Substitutions in a minibinder against the UPF0102 protein EDM75_01000

The target is the UPF0102 protein EDM75_01000 from the Bacteroidota/Chlorobiota group.

Target sequence: MGTLETGKLGERLAAGYLESKGFRILDRNWRESHGELDIVALDGTTLVFIEVKYRSDENFTDIQHAISHGKVRSLKKYAQKYMYKTDVFYEEIRFDFIGILPNSDGTHRIIHDPDYISWSS

Starting binder sequence: MSELEKKAQEIYEKLLKKYGLKKDSKESMKKIGELMYEYADKNLPDDESFRITVFFMKRLKKIARELQ

Modelled complex:
Amino acid sequence: MGTLETGKLGERLAAGYLESKGFRILDRNWRESHGELDIVALDGTTLVFIEVKYRSDENFTDIQHAISHGKVRSLKKYAQKYMYKTDVFYEEIRFDFIGILPNSDGTHRIIHDPDYISWSS
Amino acid sequence: MSELEKKAQEIYEKLLKKYGLKKDSKESMKKIGELMYEYADKNLPDDESFRITVFFMKRLKKIARELQ
């Protein structure tokens, strides 16, 4: 399965997982010019920006630590635009990470890391 | 009031005065939010811009929710 196909599968699995946890999906692949936010959702009154990665290896924790300052900066800029443009009410914002890892039997394991970007200090 | 809060308040008041805006409609609140974002993006370092935007938008959305 190619990178594009696994990206689409990962996003679908992540969206389903988030819905099963009570999140309300607001947007998928939100684009402003060339900007991208994978999933934007509400967890109650918290506006959540979710990054999704399909990974064939087991080092999902390393993914979090390997996120570059450039990527974090970019995510924050697109989140800022979303925040002022949306008509949806929110009291807080958060960035979440979802890793999708295949099992040997063809099923998938979903790793959800809430609040993985520190920004409030 | 934190340094971030004071700075956000100062920018907010400057923009309201400059553009003659009032907190009396959802349209005005959305315009204020846009202007705040544009100011912060142009004039502040990225991290400060983000933190001020988050602080400010949370308050604007609360105010806008309470308008008719």

All structures and effects here come from computational prediction rather than measurement, and real binding may differ.

Round 1 makes the substitution K6→R in the binder's first helix, where the lysine has no lasting contact with the target. Predicted affinity is essentially unchanged. Arginine keeps the positive charge and also stays clear of the target, so the starting design remains the baseline.

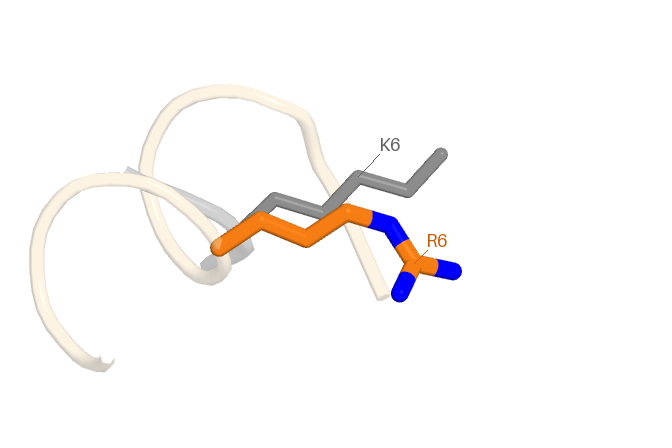
K6→R, with no target residue near enough to draw; close-ups show the old side chain in gray, the new one in orange and target residues in blue. Each close-up shows one of several predicted models, with close polar atoms joined by dashes; the discussion ignores those that don't recur across predictions.

Round 2 combines Y37→N and S49→V. Y37, in the second helix, lies against the target's Q80, K81 and Y84, while S49, in the third, hydrogen-bonds to Q80. Computed binding goes down, and the pair is dropped. N37 hydrogen-bonds to K81 and still touches Y84 but misses Q80, as does V49, which has no hydroxyl. The binder's D41 and L44 gain contacts, while its K30 and E34 lose theirs. A smaller side chain at 37 and a lost hydrogen bond at 49 could each contribute.

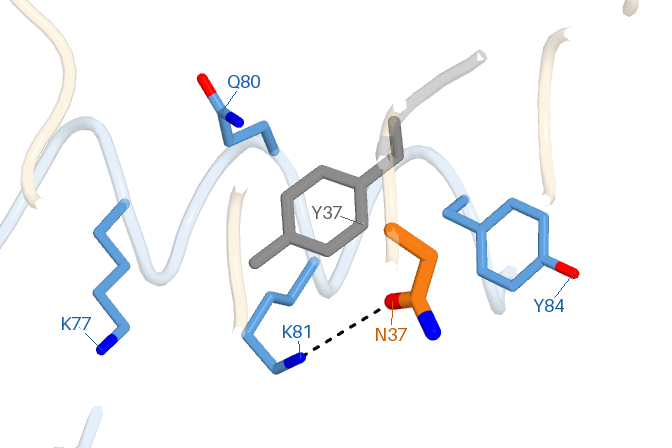
Y37→N with target residues K77, Q80, K81 and Y84.

Round 3 pairs K23→E, in a loop, with F55→I, in the third helix. Neither original residue engages the target. Predicted affinity increases, and this variant becomes the baseline. The new residues also stay off the target, but the binder's F50 now reaches the target's M83, and its K58 keeps a salt bridge to E92 while no longer nestling against it. The third helix may sit a little differently, though the gain cannot be assigned to either substitution.

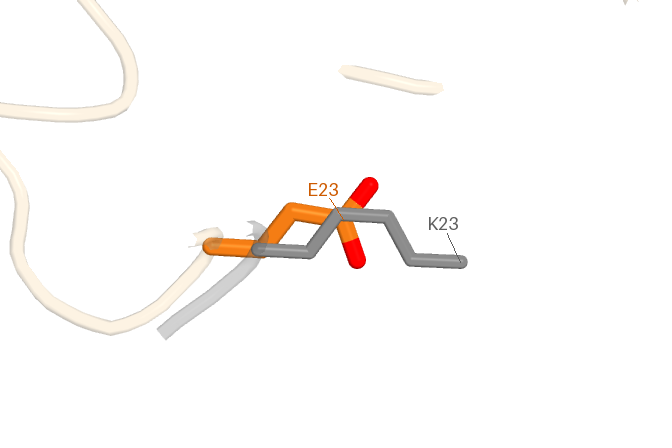
K23→E, with no target residue within drawing range.

Round 4 introduces K30→I and Y37→I in the second helix. K30 forms a salt bridge with the target's D87, and Y37 covers Q80, K81 and Y84. The predicted effect is strongly negative, so the baseline stays. The variant cannot be placed reliably on the target, leaving no new contacts to interpret. Isoleucine supplies neither a charge nor a broad ring, and either loss might matter.

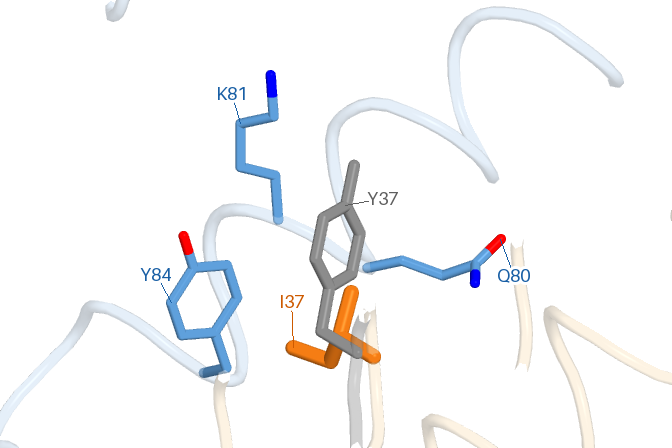
Y37→I, overlaid on the baseline's pose, with target residues Q80, K81 and Y84.

Round 5 tests E34→K, reversing the charge of a second-helix residue that rests against the target's Y84. The substitution is computed to be favorable and joins K23→E and F55→I in the baseline. K34 rests against the same tyrosine, so the contacts do not explain the gain. Lysine's long chain and positive tip may simply suit an aromatic ring better than a carboxylate does.

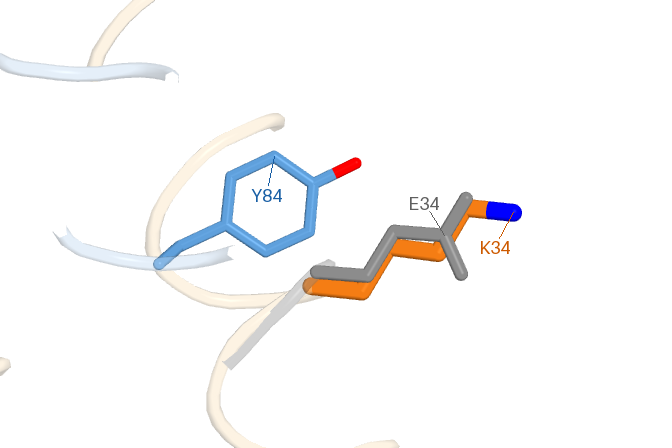
E34→K with the target's Y84.

Round 6 makes V54→T in the third helix, where valine sits among the target's M83, I93 and W119. Predicted affinity decreases sharply, and valine is retained. Threonine meets the same residues, although the binder's M57 loses touch with the target's Y90. Since the two side chains are nearly the same shape, polarity is the likely problem: a hydroxyl gives up water to enter this hydrophobic patch and finds no hydrogen-bond partner on the target.

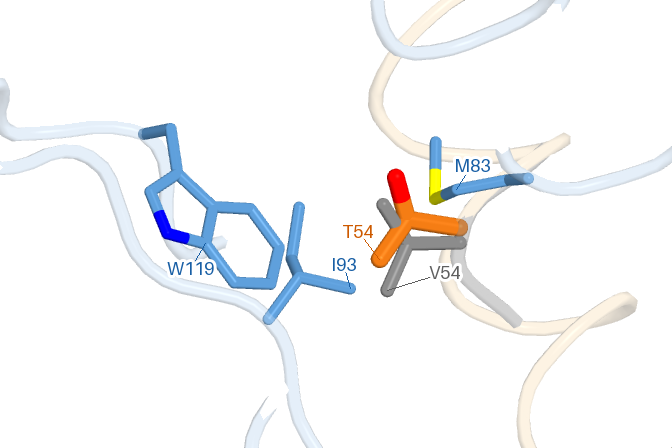
V54→T with target residues M83, I93 and W119.

Round 7 tries K58→I, one helical turn further along. The lysine lies beside the target's E91 and forms a salt bridge with E92. Computed binding holds about level, and the baseline is kept. I58 touches Y90 and E91 instead. Elsewhere, the binder's R51 gains a hydrogen bond to the backbone of the target's S120, and F50 slips off M83. The salt bridge appears replaceable, perhaps because the new contacts compensate.

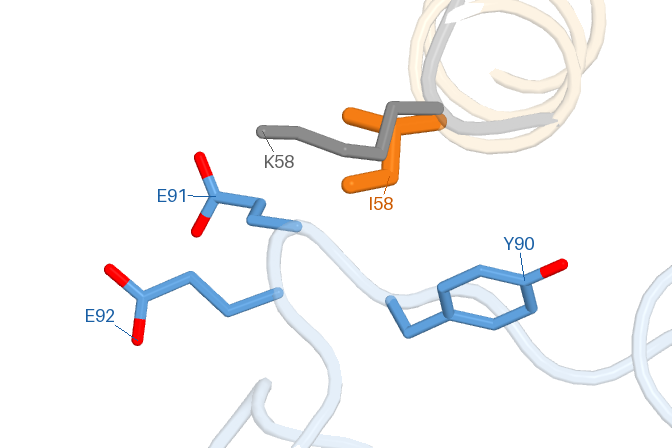
K58→I with target residues Y90, E91 and E92.

Round 8 brings back K6→R together with R51→K. K6 is away from the interface, and R51, in the third helix, only grazes the target's C-terminal W119, S120 and S121. The predicted effect is neutral, and neither is carried forward. R6 again makes no contact, while K51 leans on W119 and hydrogen-bonds to the backbone of S121. Such contacts with a chain end, which is often mobile, may be worth little.

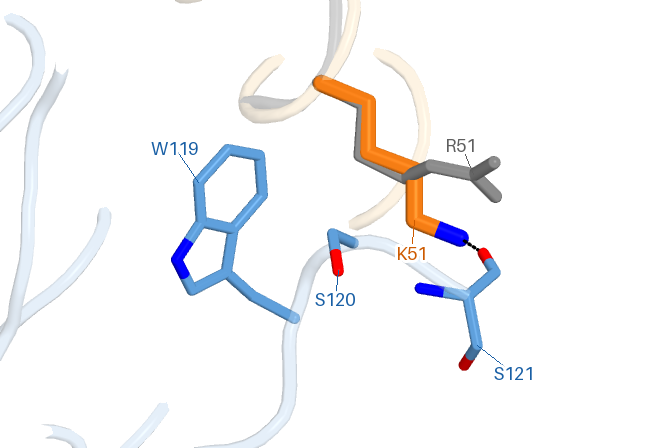
R51→K with target residues W119, S120 and S121.

Round 9 substitutes D41→M in the second helix, where aspartate forms a salt bridge with the target's K77. Predicted affinity hardly moves, so aspartate stays. Methionine lies against K77, and the backbone of the binder's S49 gains a hydrogen bond to Q80. Because lysine has a hydrocarbon stem as well as a charge, nonpolar contact can plausibly stand in for the ion pair.

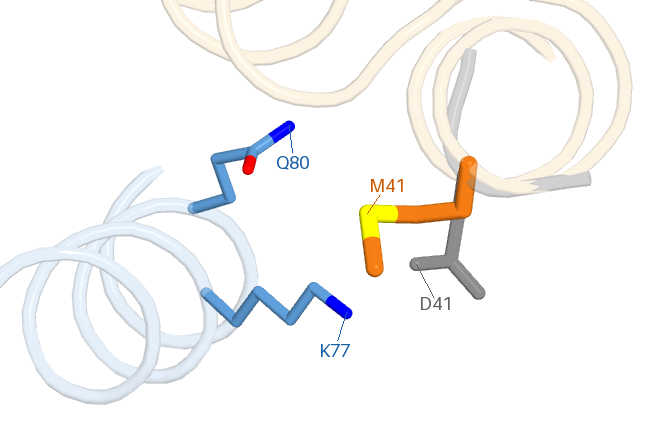
D41→M with target residues K77 and Q80.

Round 10 combines F50→M and K58→N in the third helix. F50 reaches across the target's K76, Q80, M83, I93, F95 and W119, and K58 contacts E91 and E92. The pair is computed to be highly unfavorable and is discarded. No dependable binding arrangement emerges. Since position 58 tolerates isoleucine, suspicion falls on losing the ring at 50, whose space a flexible methionine may fill poorly. Asparagine is not tested alone, however, and could share the blame.

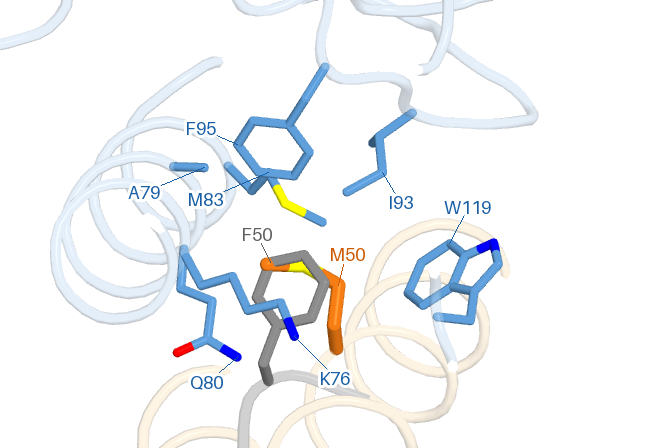
F50→M with target residues K76, A79, Q80, M83, I93, F95 and W119.

Round 11 makes S25→T at a loop position that does not engage the target. Computed binding stays about the same, as does the choice of baseline. Threonine makes no contact either, and an extra methyl group outside the interface probably has little to act on.

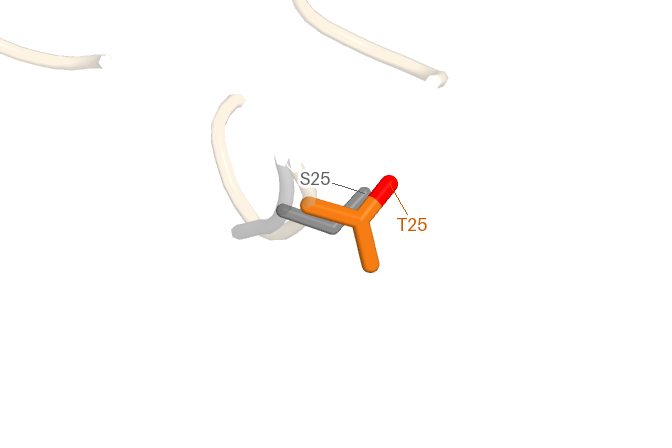
S25→T, with no target residue close enough to appear.

Round 12 joins Y37→F with V54→E. Y37 lies along the target's Q80, K81 and Y84, and V54 among M83, I93 and W119. Computed binding goes down steeply, and both are set aside. The binder shifts on the target: F37 meets M83 and Y84, while E54 merely brushes W119 and S120. The binder's K30 and D47 lose their salt bridges and F50 leaves M83, although K26 and K30 find new contacts around the target's F89. A charge repelled by the hydrophobic patch would fit the threonine result, but removing the hydroxyl at 37 may also play a part.

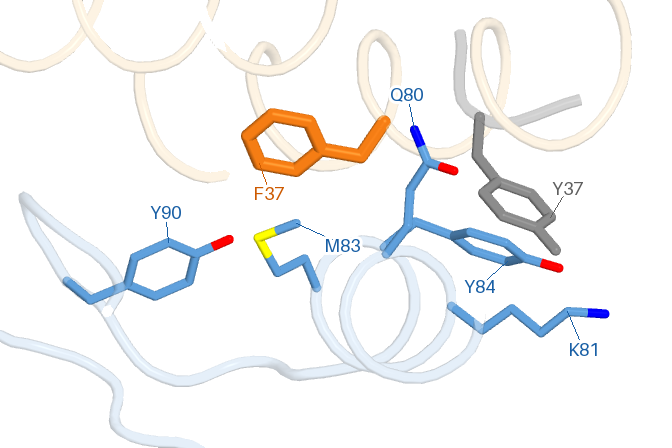
Y37→F with target residues Q80, K81, M83, Y84 and Y90.

Round 13 tests K61→W in the third helix. The lysine hydrogen-bonds to the backbone of the target's M83 and T86, where a helix gives way to a loop, and rests against Y90. The predicted effect is negative and large, so lysine remains. Tryptophan spreads over D87, V88, F89 and Y90, but the backbone hydrogen bonds are gone. Carbonyls at the end of a helix are good partners for an ammonium group, and added bulk apparently cannot replace that pairing.

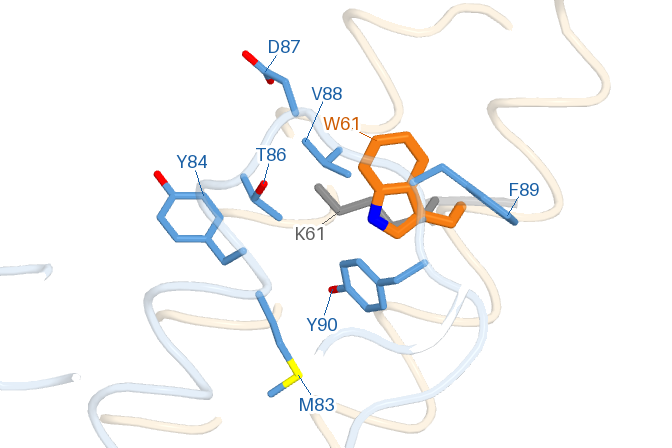
K61→W with target residues M83, Y84, T86, D87, V88, F89 and Y90.

Round 14 makes Y37→M on its own, replacing the ring that spans the target's Q80, K81 and Y84. Predicted affinity decreases greatly, and the baseline stands. Methionine reaches only Y84. The binder's K30, K58 and K61 pick up contacts near the target's Y84 and Y90, but D46 loosens its hold on R73 and K77, and S49 loses its hydrogen bond to Q80. This isolates position 37 as sensitive. None of its replacements keeps the contact with Q80, suggesting that tyrosine's full reach helps seat the binder.

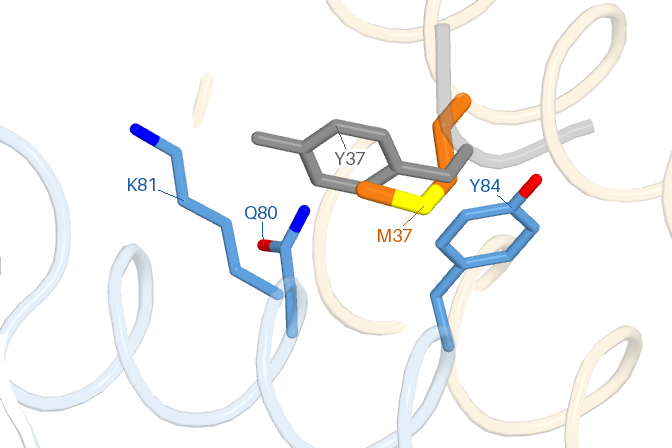
Y37→M with target residues Q80, K81 and Y84.

Round 15 tries R65→S near the binder's C terminus, where arginine touches the target's F89. The substitution is computed to be roughly neutral and is not adopted. Serine also touches F89, so this edge of the interface seems to need neither length nor charge.

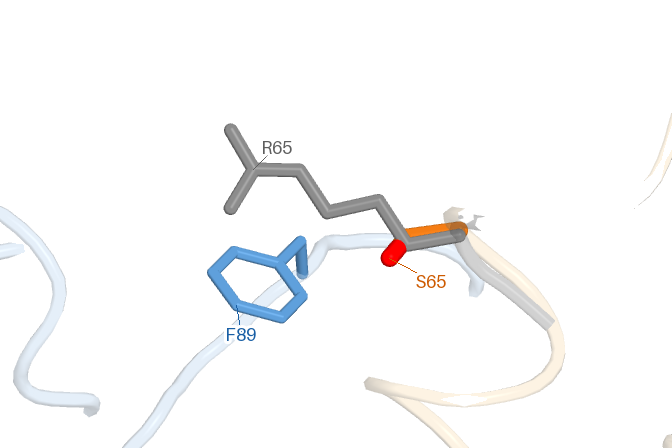
R65→S with the target's F89.

Round 16 makes D47→W near the start of the third helix, where aspartate forms a salt bridge with the target's K76. Computed binding goes down, so aspartate is kept. Tryptophan finds no lasting partner on the target. The binder's R51 gains a hydrogen bond to the backbone of S120 and F50 loses M83, but both also happen in the neutral round 7, which points to the unreplaced salt bridge as the likelier cause.

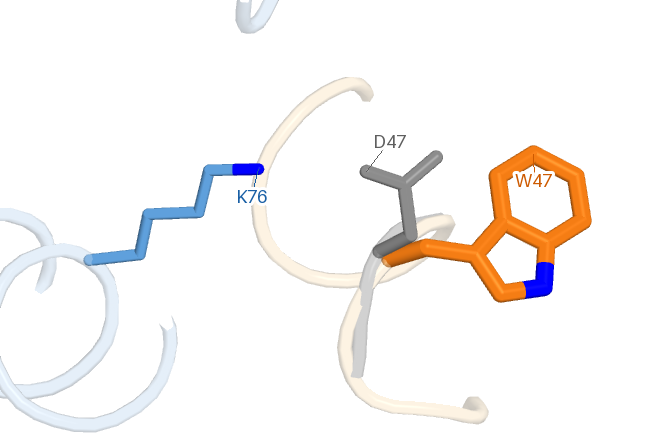
D47→W with the target's K76.

The best design overall is the baseline from round 5, carrying K23→E, E34→K and F55→I. Its predicted affinity is far higher than that of the starting design, and its interface is modelled with confidence.

Final binder sequence: MSELEKKAQEIYEKLLKKYGLKEDSKESMKKIGKLMYEYADKNLPDDESFRITVIFMKRLKKIARELQ

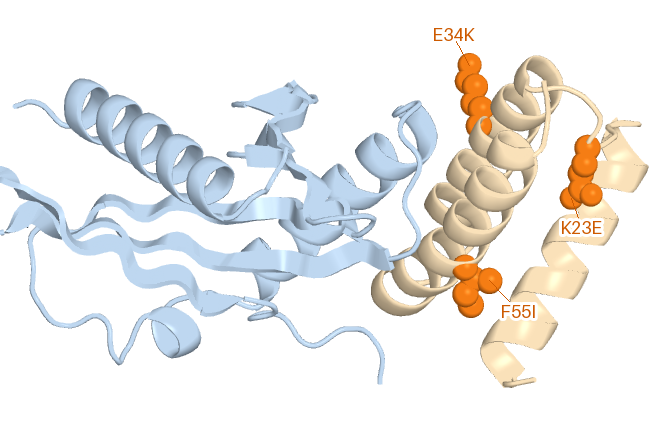
The whole final complex, with the target in pale blue, the binder in pale orange and the side chains that differ from the start as orange spheres.

For this target, the predictions favor a nonpolar center on the binder's third helix. V54 faces the target's M83, I93 and W119, with F50 and M57 alongside, and the large ring at 50 looks worth keeping, although it is never changed alone. On the second helix they favor tyrosine at 37, spanning the target's Q80, K81 and Y84, and lysine over glutamate at 34. Around this center, they favor lysine at 61 for the target's backbone at M83 and T86, and aspartate at 47 for its K76. The final model also keeps the binder's S49 and T53 hydrogen-bonded to Q80, D46 paired with R73 and K77, and K30 paired with D87, though their separate contributions are unknown. E23 and I55 are favored as a pair despite lying off the interface.

Binder positions 6, 25, 41, 51, 58 and 65 accept the replacements tried in the neutral rounds with little predicted change. The predictions argue against polar or charged side chains at 54, against replacing the tyrosine at 37, and against trading the well-placed charges at 47 and 61 for aromatic bulk.